Side-chain changes in a nanobody against Roseburia alpha-ribazole phosphatase

A helical tyrosine, flanked by hydrophobic side chains and a glycine-containing loop, marked the site on the target, alpha-ribazole phosphatase from Roseburia. All structures and changes in binding were computed, not measured.

Target sequence: MKVYLMRHGETDYNKKGLIQGTLDIPLNEFGLELAEKTKEGFKKEGLTFDYCYCSPLIRARQTAEIILRGTDTPLSYDERIREMNFGEGEGQKLADLSWNPALKNIDALFHAPEQYRATEQGESYEALLARVEDFLKHEIFPLEEKMKRVLICCHGGIIRAFLAYIKGLEIKDFWNSHQPNCSVNILEVKNQKIRILEEHKIYYTLPEEKKGSIL

Starting nanobody: QVQLVESGGGSVQPGESLRLSCQASGRISDFYSMAWYRQAPGKQRELVARIFRSGIEAYGDSAWGRFTISRDNTRNTVYLQMTSLNVEDTAVYYCNGKFIVDEATLRRENYWGRGTQVTVSS

Predicted starting complex, target first:
Amino acid sequence: MKVYLMRHGETDYNKKGLIQGTLDIPLNEFGLELAEKTKEGFKKEGLTFDYCYCSPLIRARQTAEIILRGTDTPLSYDERIREMNFGEGEGQKLADLSWNPALKNIDALFHAPEQYRATEQGESYEALLARVEDFLKHEIFPLEEKMKRVLICCHGGIIRAFLAYIKGLEIKDFWNSHQPNCSVNILEVKNQKIRILEEHKIYYTLPEEKKGSIL
Amino acid sequence: QVQLVESGGGSVQPGESLRLSCQASGRISDFYSMAWYRQAPGKQRELVARIFRSGIEAYGDSAWGRFTISRDNTRNTVYLQMTSLNVEDTAVYYCNGKFIVDEATLRRENYWGRGTQVTVSS
């Protein structure tokens, strides 16, 4: 079974360099267009999906709805694949992390991950990896004999958690993976075993300045 | 505090099999995951296979379809069954145990064995 792990399209928070996490920010106009171009790229390659799991956050939902429009692919929402909760960092500018003392812990989250300590408002890397493991065990692995291709529409942080889990990455390397909006990572599942086939594949063409965003 | 000791390495011909063992001095069921890594001369250490407490197994590309990680919690031992070996599999193989604690303790520990040499030569 192949699993297609896809990041949502662009939001205004992505464009402005603002931290989103659990904030329910919709796609911007370019983000809707990006999802349409990705759908056309899938069609060009003859790529269809037997099932879709989607984050309940509106930016992932809008992306998945565009991708699946005109198909019979069943879709379910799952809280385990929502974005990392960034706690006090949510709504803050990435550019403010380096100088704002009130955001020192969130600066560590992105730039010195092994020093990050989750508050009650936020989520630890361990909690994030536990959601990934639970989702793989209870949703993905049981589908192996039933499904050929499964789509997962979610977010930049949770995608990196899937990759870090499978690769056994040290937390210091968590943010090193490049994950453009609407990029796709391809996983293979067989006999309760998992590997990564491709990372951050794009099915669209963009001007170079639009590529890549941490959040 | 926990010691990991690898065994079962050696010299083999291409196409042959080996089984590596990793004996732990403590309970491997207490670890978040147990893994095998390898390092060839002049290369970076790479993941071969990982088994999580949950029973999920994750593999590197080089091991997929050829190698199988397993564990015996009663013997505190982790195994790597290697089949269809080729010259590119020549490396030192390291046992790893990862202990991840939730946010309350914030303790992230890696335990490494000293390694066992595997040599595949025609």

Numbering is sequential, not by antibody convention; residues cited up to 110 are the binder's, and higher ones the target's. Initially, CDR2 covered that tyrosine, Tyr165, and paired with the target strand at Ile194, while CDR3 reached Arg117, Glu126 and Glu170. Each variant was compared with its parent, the best design so far.

The first variant changed Ser33 to Asn, Ala58 to Val and Leu106 to Phe. Ser33 had no stable contact, Ala58 touched target Ile166, and Leu106 lay against Arg117. Binding was predicted to weaken greatly. No reliable complex emerged, leaving the responsible change unidentified.

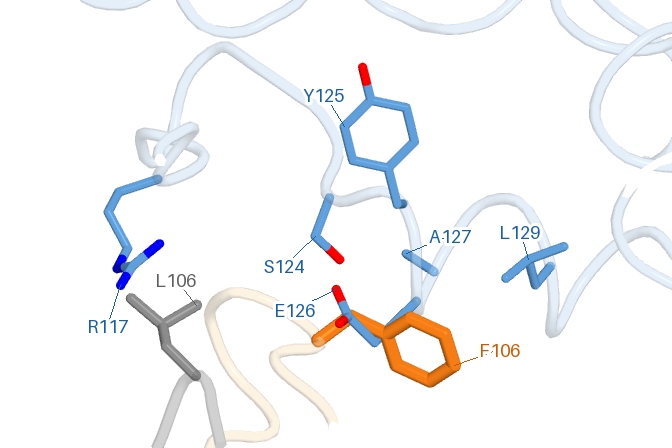
Leu106 to Phe, overlaid on the parent's pose near target Arg117, Glu126 and Leu129, with the old side chain gray, the new orange and target residues blue. These views use one predicted model apiece and draw its polar contacts as dashes; the discussion ignores those that don't recur across predictions.

Arg50, which rested against target Gly168, was changed to Leu. The variant came out far behind in the prediction and could not be placed reliably. A shorter, nonpolar side chain may have suited the loop's polar backbone poorly.

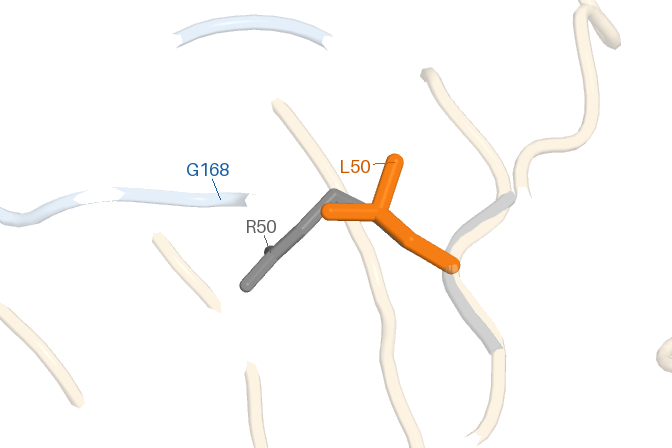
Arg50 to Leu beside target Gly168, overlaid on the parent's pose.

Phe52 to Tyr, Ala58 to Val and Glu103 to Arg altered residues that contacted target Tyr165, Ile166 and Ser124, respectively. The combination was predicted to be strongly deleterious. There was no dependable pose to show why.

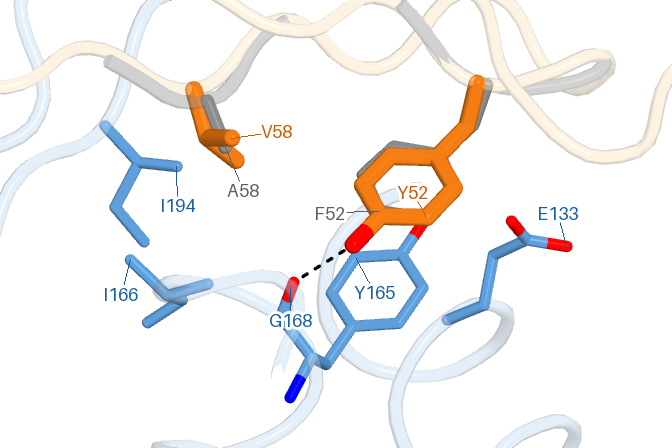
Phe52 to Tyr and Ala58 to Val near target Tyr165 and Ile166.

Ser54, hydrogen-bonded to target Glu133, was changed to Asn. Predicted binding weakened sharply, and the pose became uncertain. The space beside this helix may have admitted only a small polar group.

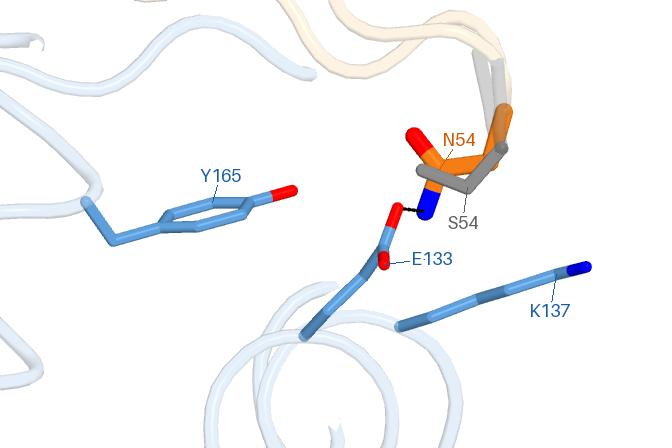
Ser54 to Asn near target Glu133, Lys137 and Tyr165.

The next variant combined Phe52 to Tyr, Leu106 to Phe and Arg108 to Thr. Phe52 had touched target Tyr165 and Leu106 Arg117, while Arg108 formed a salt bridge with Glu126. It came out far ahead in the prediction and became the parent. Tyr52 kept its packing and added a hydrogen bond to the Tyr165 backbone. Phe106 settled against Glu126, Leu129 and Ile171, a partly hydrophobic surface suited to a ring. Thr108 hydrogen-bonded to Glu170, and binder Lys98 to the Gly168 backbone. The changes at 52 and 106 had each appeared in a losing variant, so their companions probably mattered.

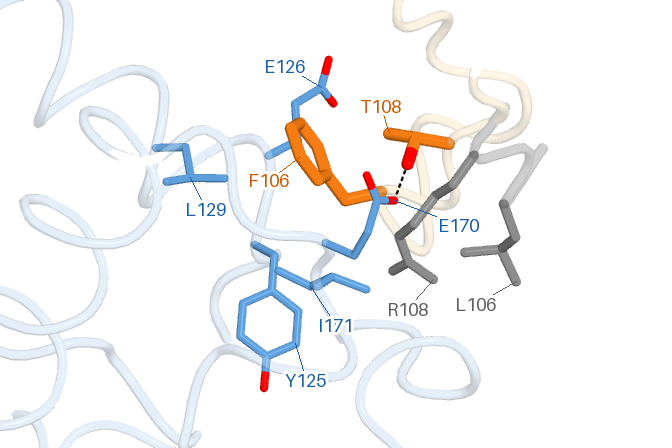
Leu106 to Phe and Arg108 to Thr near target Glu126, Leu129 and Glu170, with the old binder overlaid on the new pose.

Glu103, which now lay near the like-charged target Glu126, was changed to Arg. This was predicted to strengthen binding and was carried forward. Arg103 formed a salt bridge with Glu126, although Phe106 lost contact with Ile171. Replacing repulsion with attraction probably explained the gain.

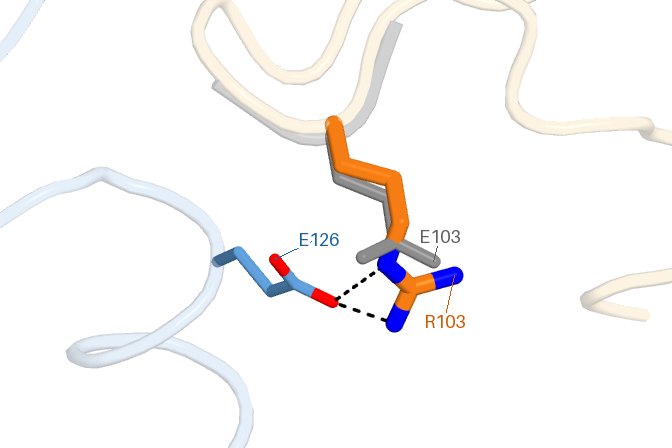
Glu103 to Arg beside target Glu126.

Ala58 to Val, Tyr59 to Ile and Phe99 to Leu followed. Ala58 touched target Ile166, Tyr59 touched Lys193 and paired with the Ile194 backbone, and Phe99 had no lasting contact. The set was predicted to be beneficial and became the parent. The replacements kept the same partners, with valine perhaps filling the space at Ile166 better. Arg50 traded its Gly168 contact for hydrogen bonds to the Ile166 and Lys167 backbones, and the Ser54 backbone bonded to Lys137, while binder Thr68 lost a bond to Lys193. No single change could be credited.

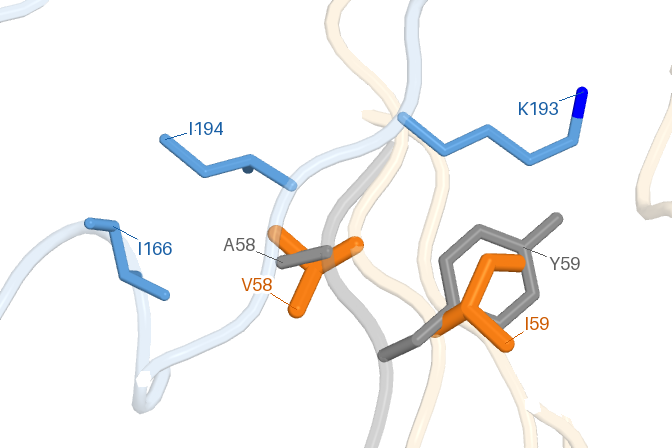
Tyr59 to Ile and Ala58 to Val near target Ile166, Lys193 and Ile194.

Another variant carried Ile56 to Gln, Thr105 to Leu and Thr108 to Lys. Ile56 nestled among target Glu133, Phe141 and Tyr165, Thr105 met Glu114 and Arg117, and Thr108 bonded to Glu170. Binding was predicted to weaken greatly, with no trustworthy pose. Placing a polar amide against two aromatic rings was one plausible cause.

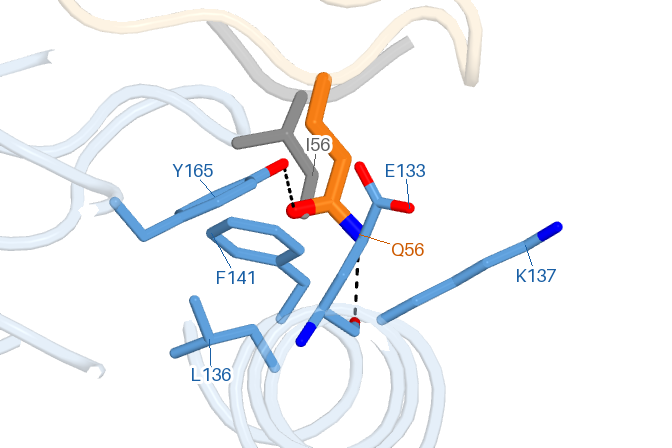
Ile56 to Gln near target Glu133, Phe141 and Tyr165.

Arg103, salt-bridged to target Glu126, was changed to Lys. The change was predicted to be neutral and was not adopted. Lysine touched Glu126 without the bridge, suggesting that removing the original negative charge mattered more than that particular bond.

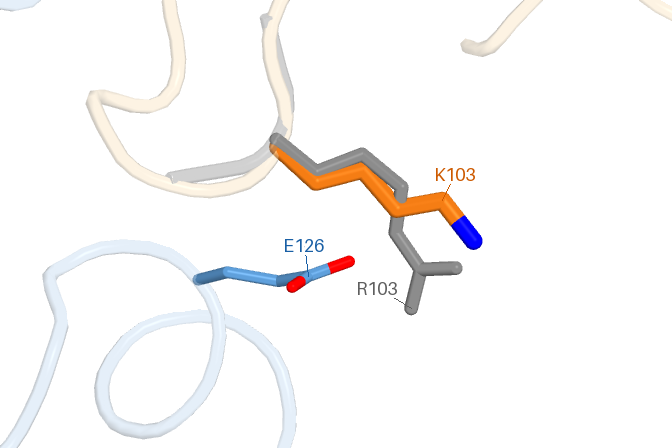
Arg103 to Lys beside target Glu126.

Ile59 to Pro, Arg107 to Trp and Thr108 to Arg were tested together. Ile59 paired with target Ile194, Arg107 had no regular partner, and Thr108 bonded to Glu170. The variant came out behind in the prediction. Proline, lacking an amide hydrogen, lost the strand pairing, a likely contributor. Arg108 bonded to the Leu169 backbone instead of Glu170, Trp107 stayed unengaged, and binder Asp61 lost its salt bridge with Arg195.

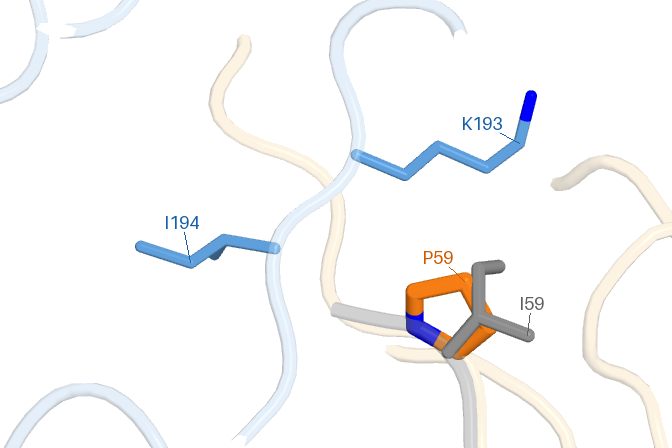
Ile59 to Pro beside target Lys193 and Ile194.

Arg50, now bonded to the backbones of target Ile166 and Lys167, was changed to Trp. This was predicted to be strongly deleterious. The ring lay against Gly168 and made neither bond. Like leucine, it probably could not replace arginine's long reach and multiple hydrogen-bond donors.

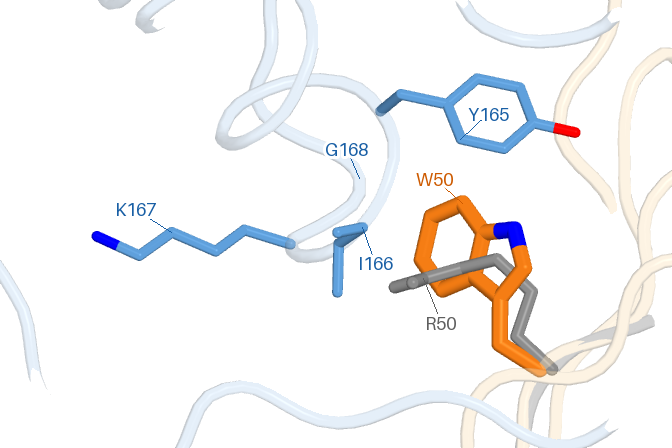
Arg50 to Trp near target Ile166, Lys167 and Gly168.

Glu57 to Tyr, Val58 to Met and Phe106 to Met came next. Glu57 formed a salt bridge with target Lys193, Val58 touched Ile166, and Phe106 covered Tyr125, Glu126 and Leu129. The variant fell far behind in the prediction, and its placement was unresolved. Lost charge pairing or poorer packing could have contributed.

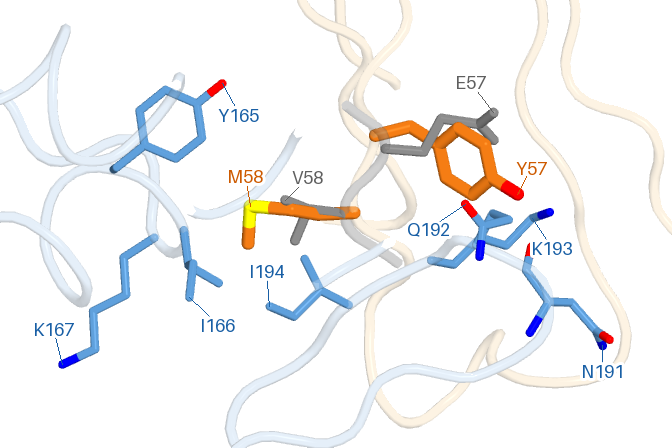
Glu57 to Tyr and Val58 to Met near target Ile166 and Lys193, overlaid on the parent's pose.

Tyr32 to Gln, Tyr52 to Arg and Ile56 to Met all altered neighbors of target Tyr165, which Tyr32 grazed and the others pressed against. A large weakening of binding was predicted, without a credible complex. The replacements may have dismantled the close fit around that ring.

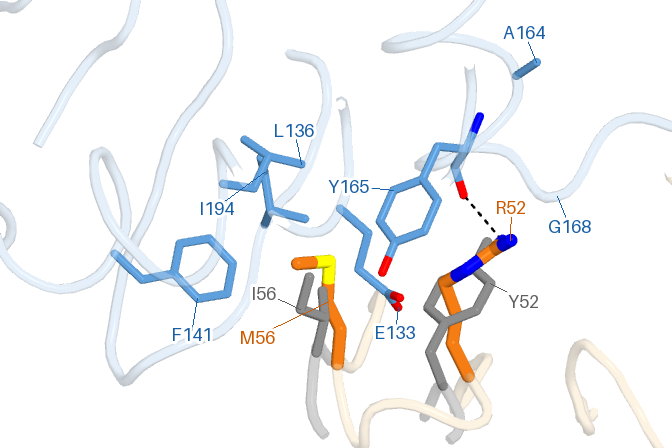
Ile56 to Met and Tyr52 to Arg near target Phe141 and Tyr165.

Tyr32, in glancing contact with target Tyr165, was then changed to Asn alone. This was predicted to weaken binding. Asn32 made no stable contact, and Arg50 lost its backbone bonds, so the tyrosine may have supported the interface indirectly.

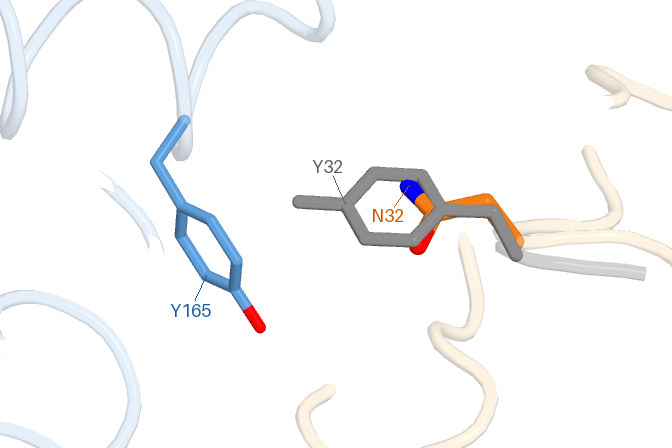
Tyr32 to Asn near target Tyr165.

Tyr52 to Trp, Val58 to Ile and Asn110 to Thr replaced partners of target Tyr165, Ile166 and Glu170, respectively. The variant came out far behind in the prediction. Trp52 touched Tyr165 and Gly168 without the backbone hydrogen bond, Ile58 still met Ile166, and Thr110 only brushed Glu170 where asparagine had bonded. Arg50 and Ser54 also lost bonds, suggesting that bulkier residues had disturbed the polar network.

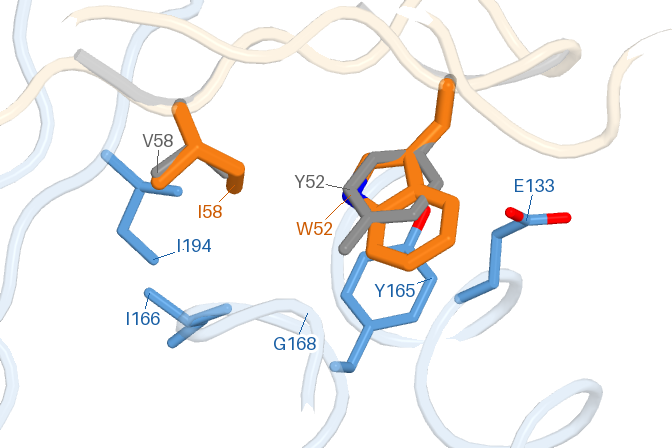
Tyr52 to Trp and Val58 to Ile near target Tyr165, Ile166 and Gly168.

Arg50 to Tyr and Tyr52 to Phe, at residues bonded to the target backbone from Tyr165 to Lys167, were combined with Phe106 to Tyr beside Leu129. The set was predicted to be highly deleterious and gave no reliable pose. Losing those hydrogen-bond donors was a plausible reason.

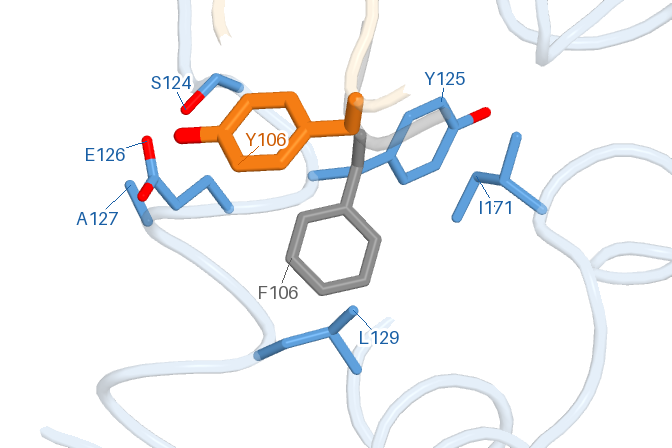
Phe106 to Tyr near target Tyr125, Glu126 and Leu129, overlaid on the parent's pose.

Glu57 to Met, Val58 to Ile and Phe106 to Tyr changed residues facing target Lys193, Ile166 and the Leu129 patch, respectively. Binding was predicted to weaken greatly. The replacements added contacts with Gln192, Ile194 and Ile171, but the Lys193 salt bridge and the bond from Ser54 to Lys137 disappeared. Extra packing apparently did not compensate.

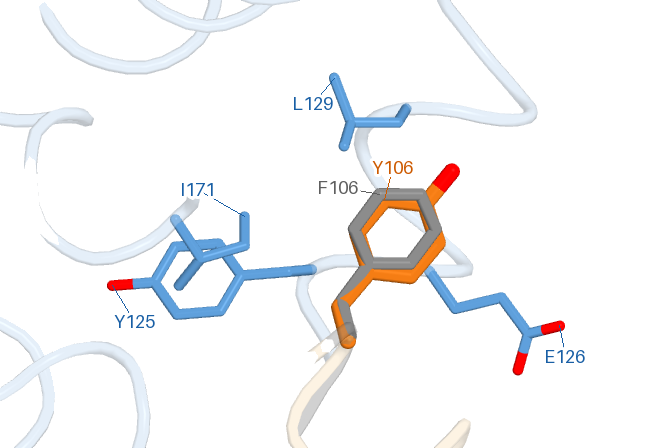
Phe106 to Tyr near target Tyr125, Leu129 and Ile171.

The best design overall was the seventh variant, which came out far ahead of the start in the prediction. It carried Phe52 to Tyr, Ala58 to Val, Tyr59 to Ile, Phe99 to Leu, Glu103 to Arg, Leu106 to Phe and Arg108 to Thr.

Final nanobody: QVQLVESGGGSVQPGESLRLSCQASGRISDFYSMAWYRQAPGKQRELVARIYRSGIEVIGDSAWGRFTISRDNTRNTVYLQMTSLNVEDTAVYYCNGKLIVDRATFRTENYWGRGTQVTVSS

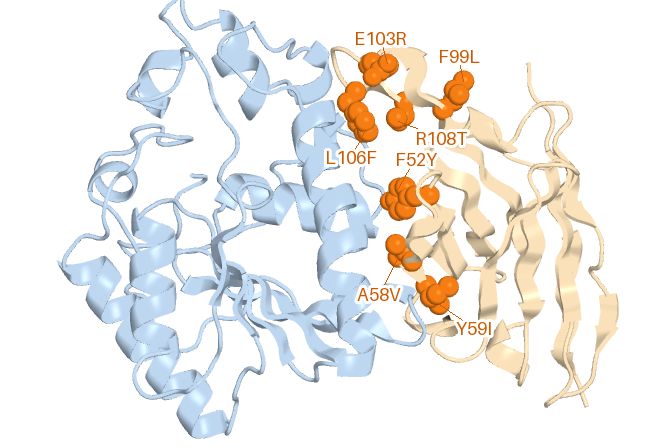
The final complex, with the target pale blue, the binder pale orange and side chains differing from the start as orange spheres.

The predictions favored a binder that hydrogen-bonded to the target backbone from Tyr165 to Lys167 through Arg50 and Tyr52, with a small Ser54 and hydrophobic Ile56 and Val58 alongside. Binder positions 57 and 59 paired with the Ile194 backbone, acidic Glu57 and Asp61 met Lys193 and Arg195, and Trp64 lay across the same strands. In CDR3, the favored design placed a positive residue at 103 near Glu126, phenylalanine at 106 against Leu129, and Lys98, Thr108 and Asn110 around Glu170. Single changes argued against hydrophobic replacements at 50, asparagine at 32 or 54, and an acid at 103. Less certainly, combined changes argued against proline at 59, a polar residue at 56, loss of the charge at 57, and side chains larger than tyrosine at 52 or valine at 58.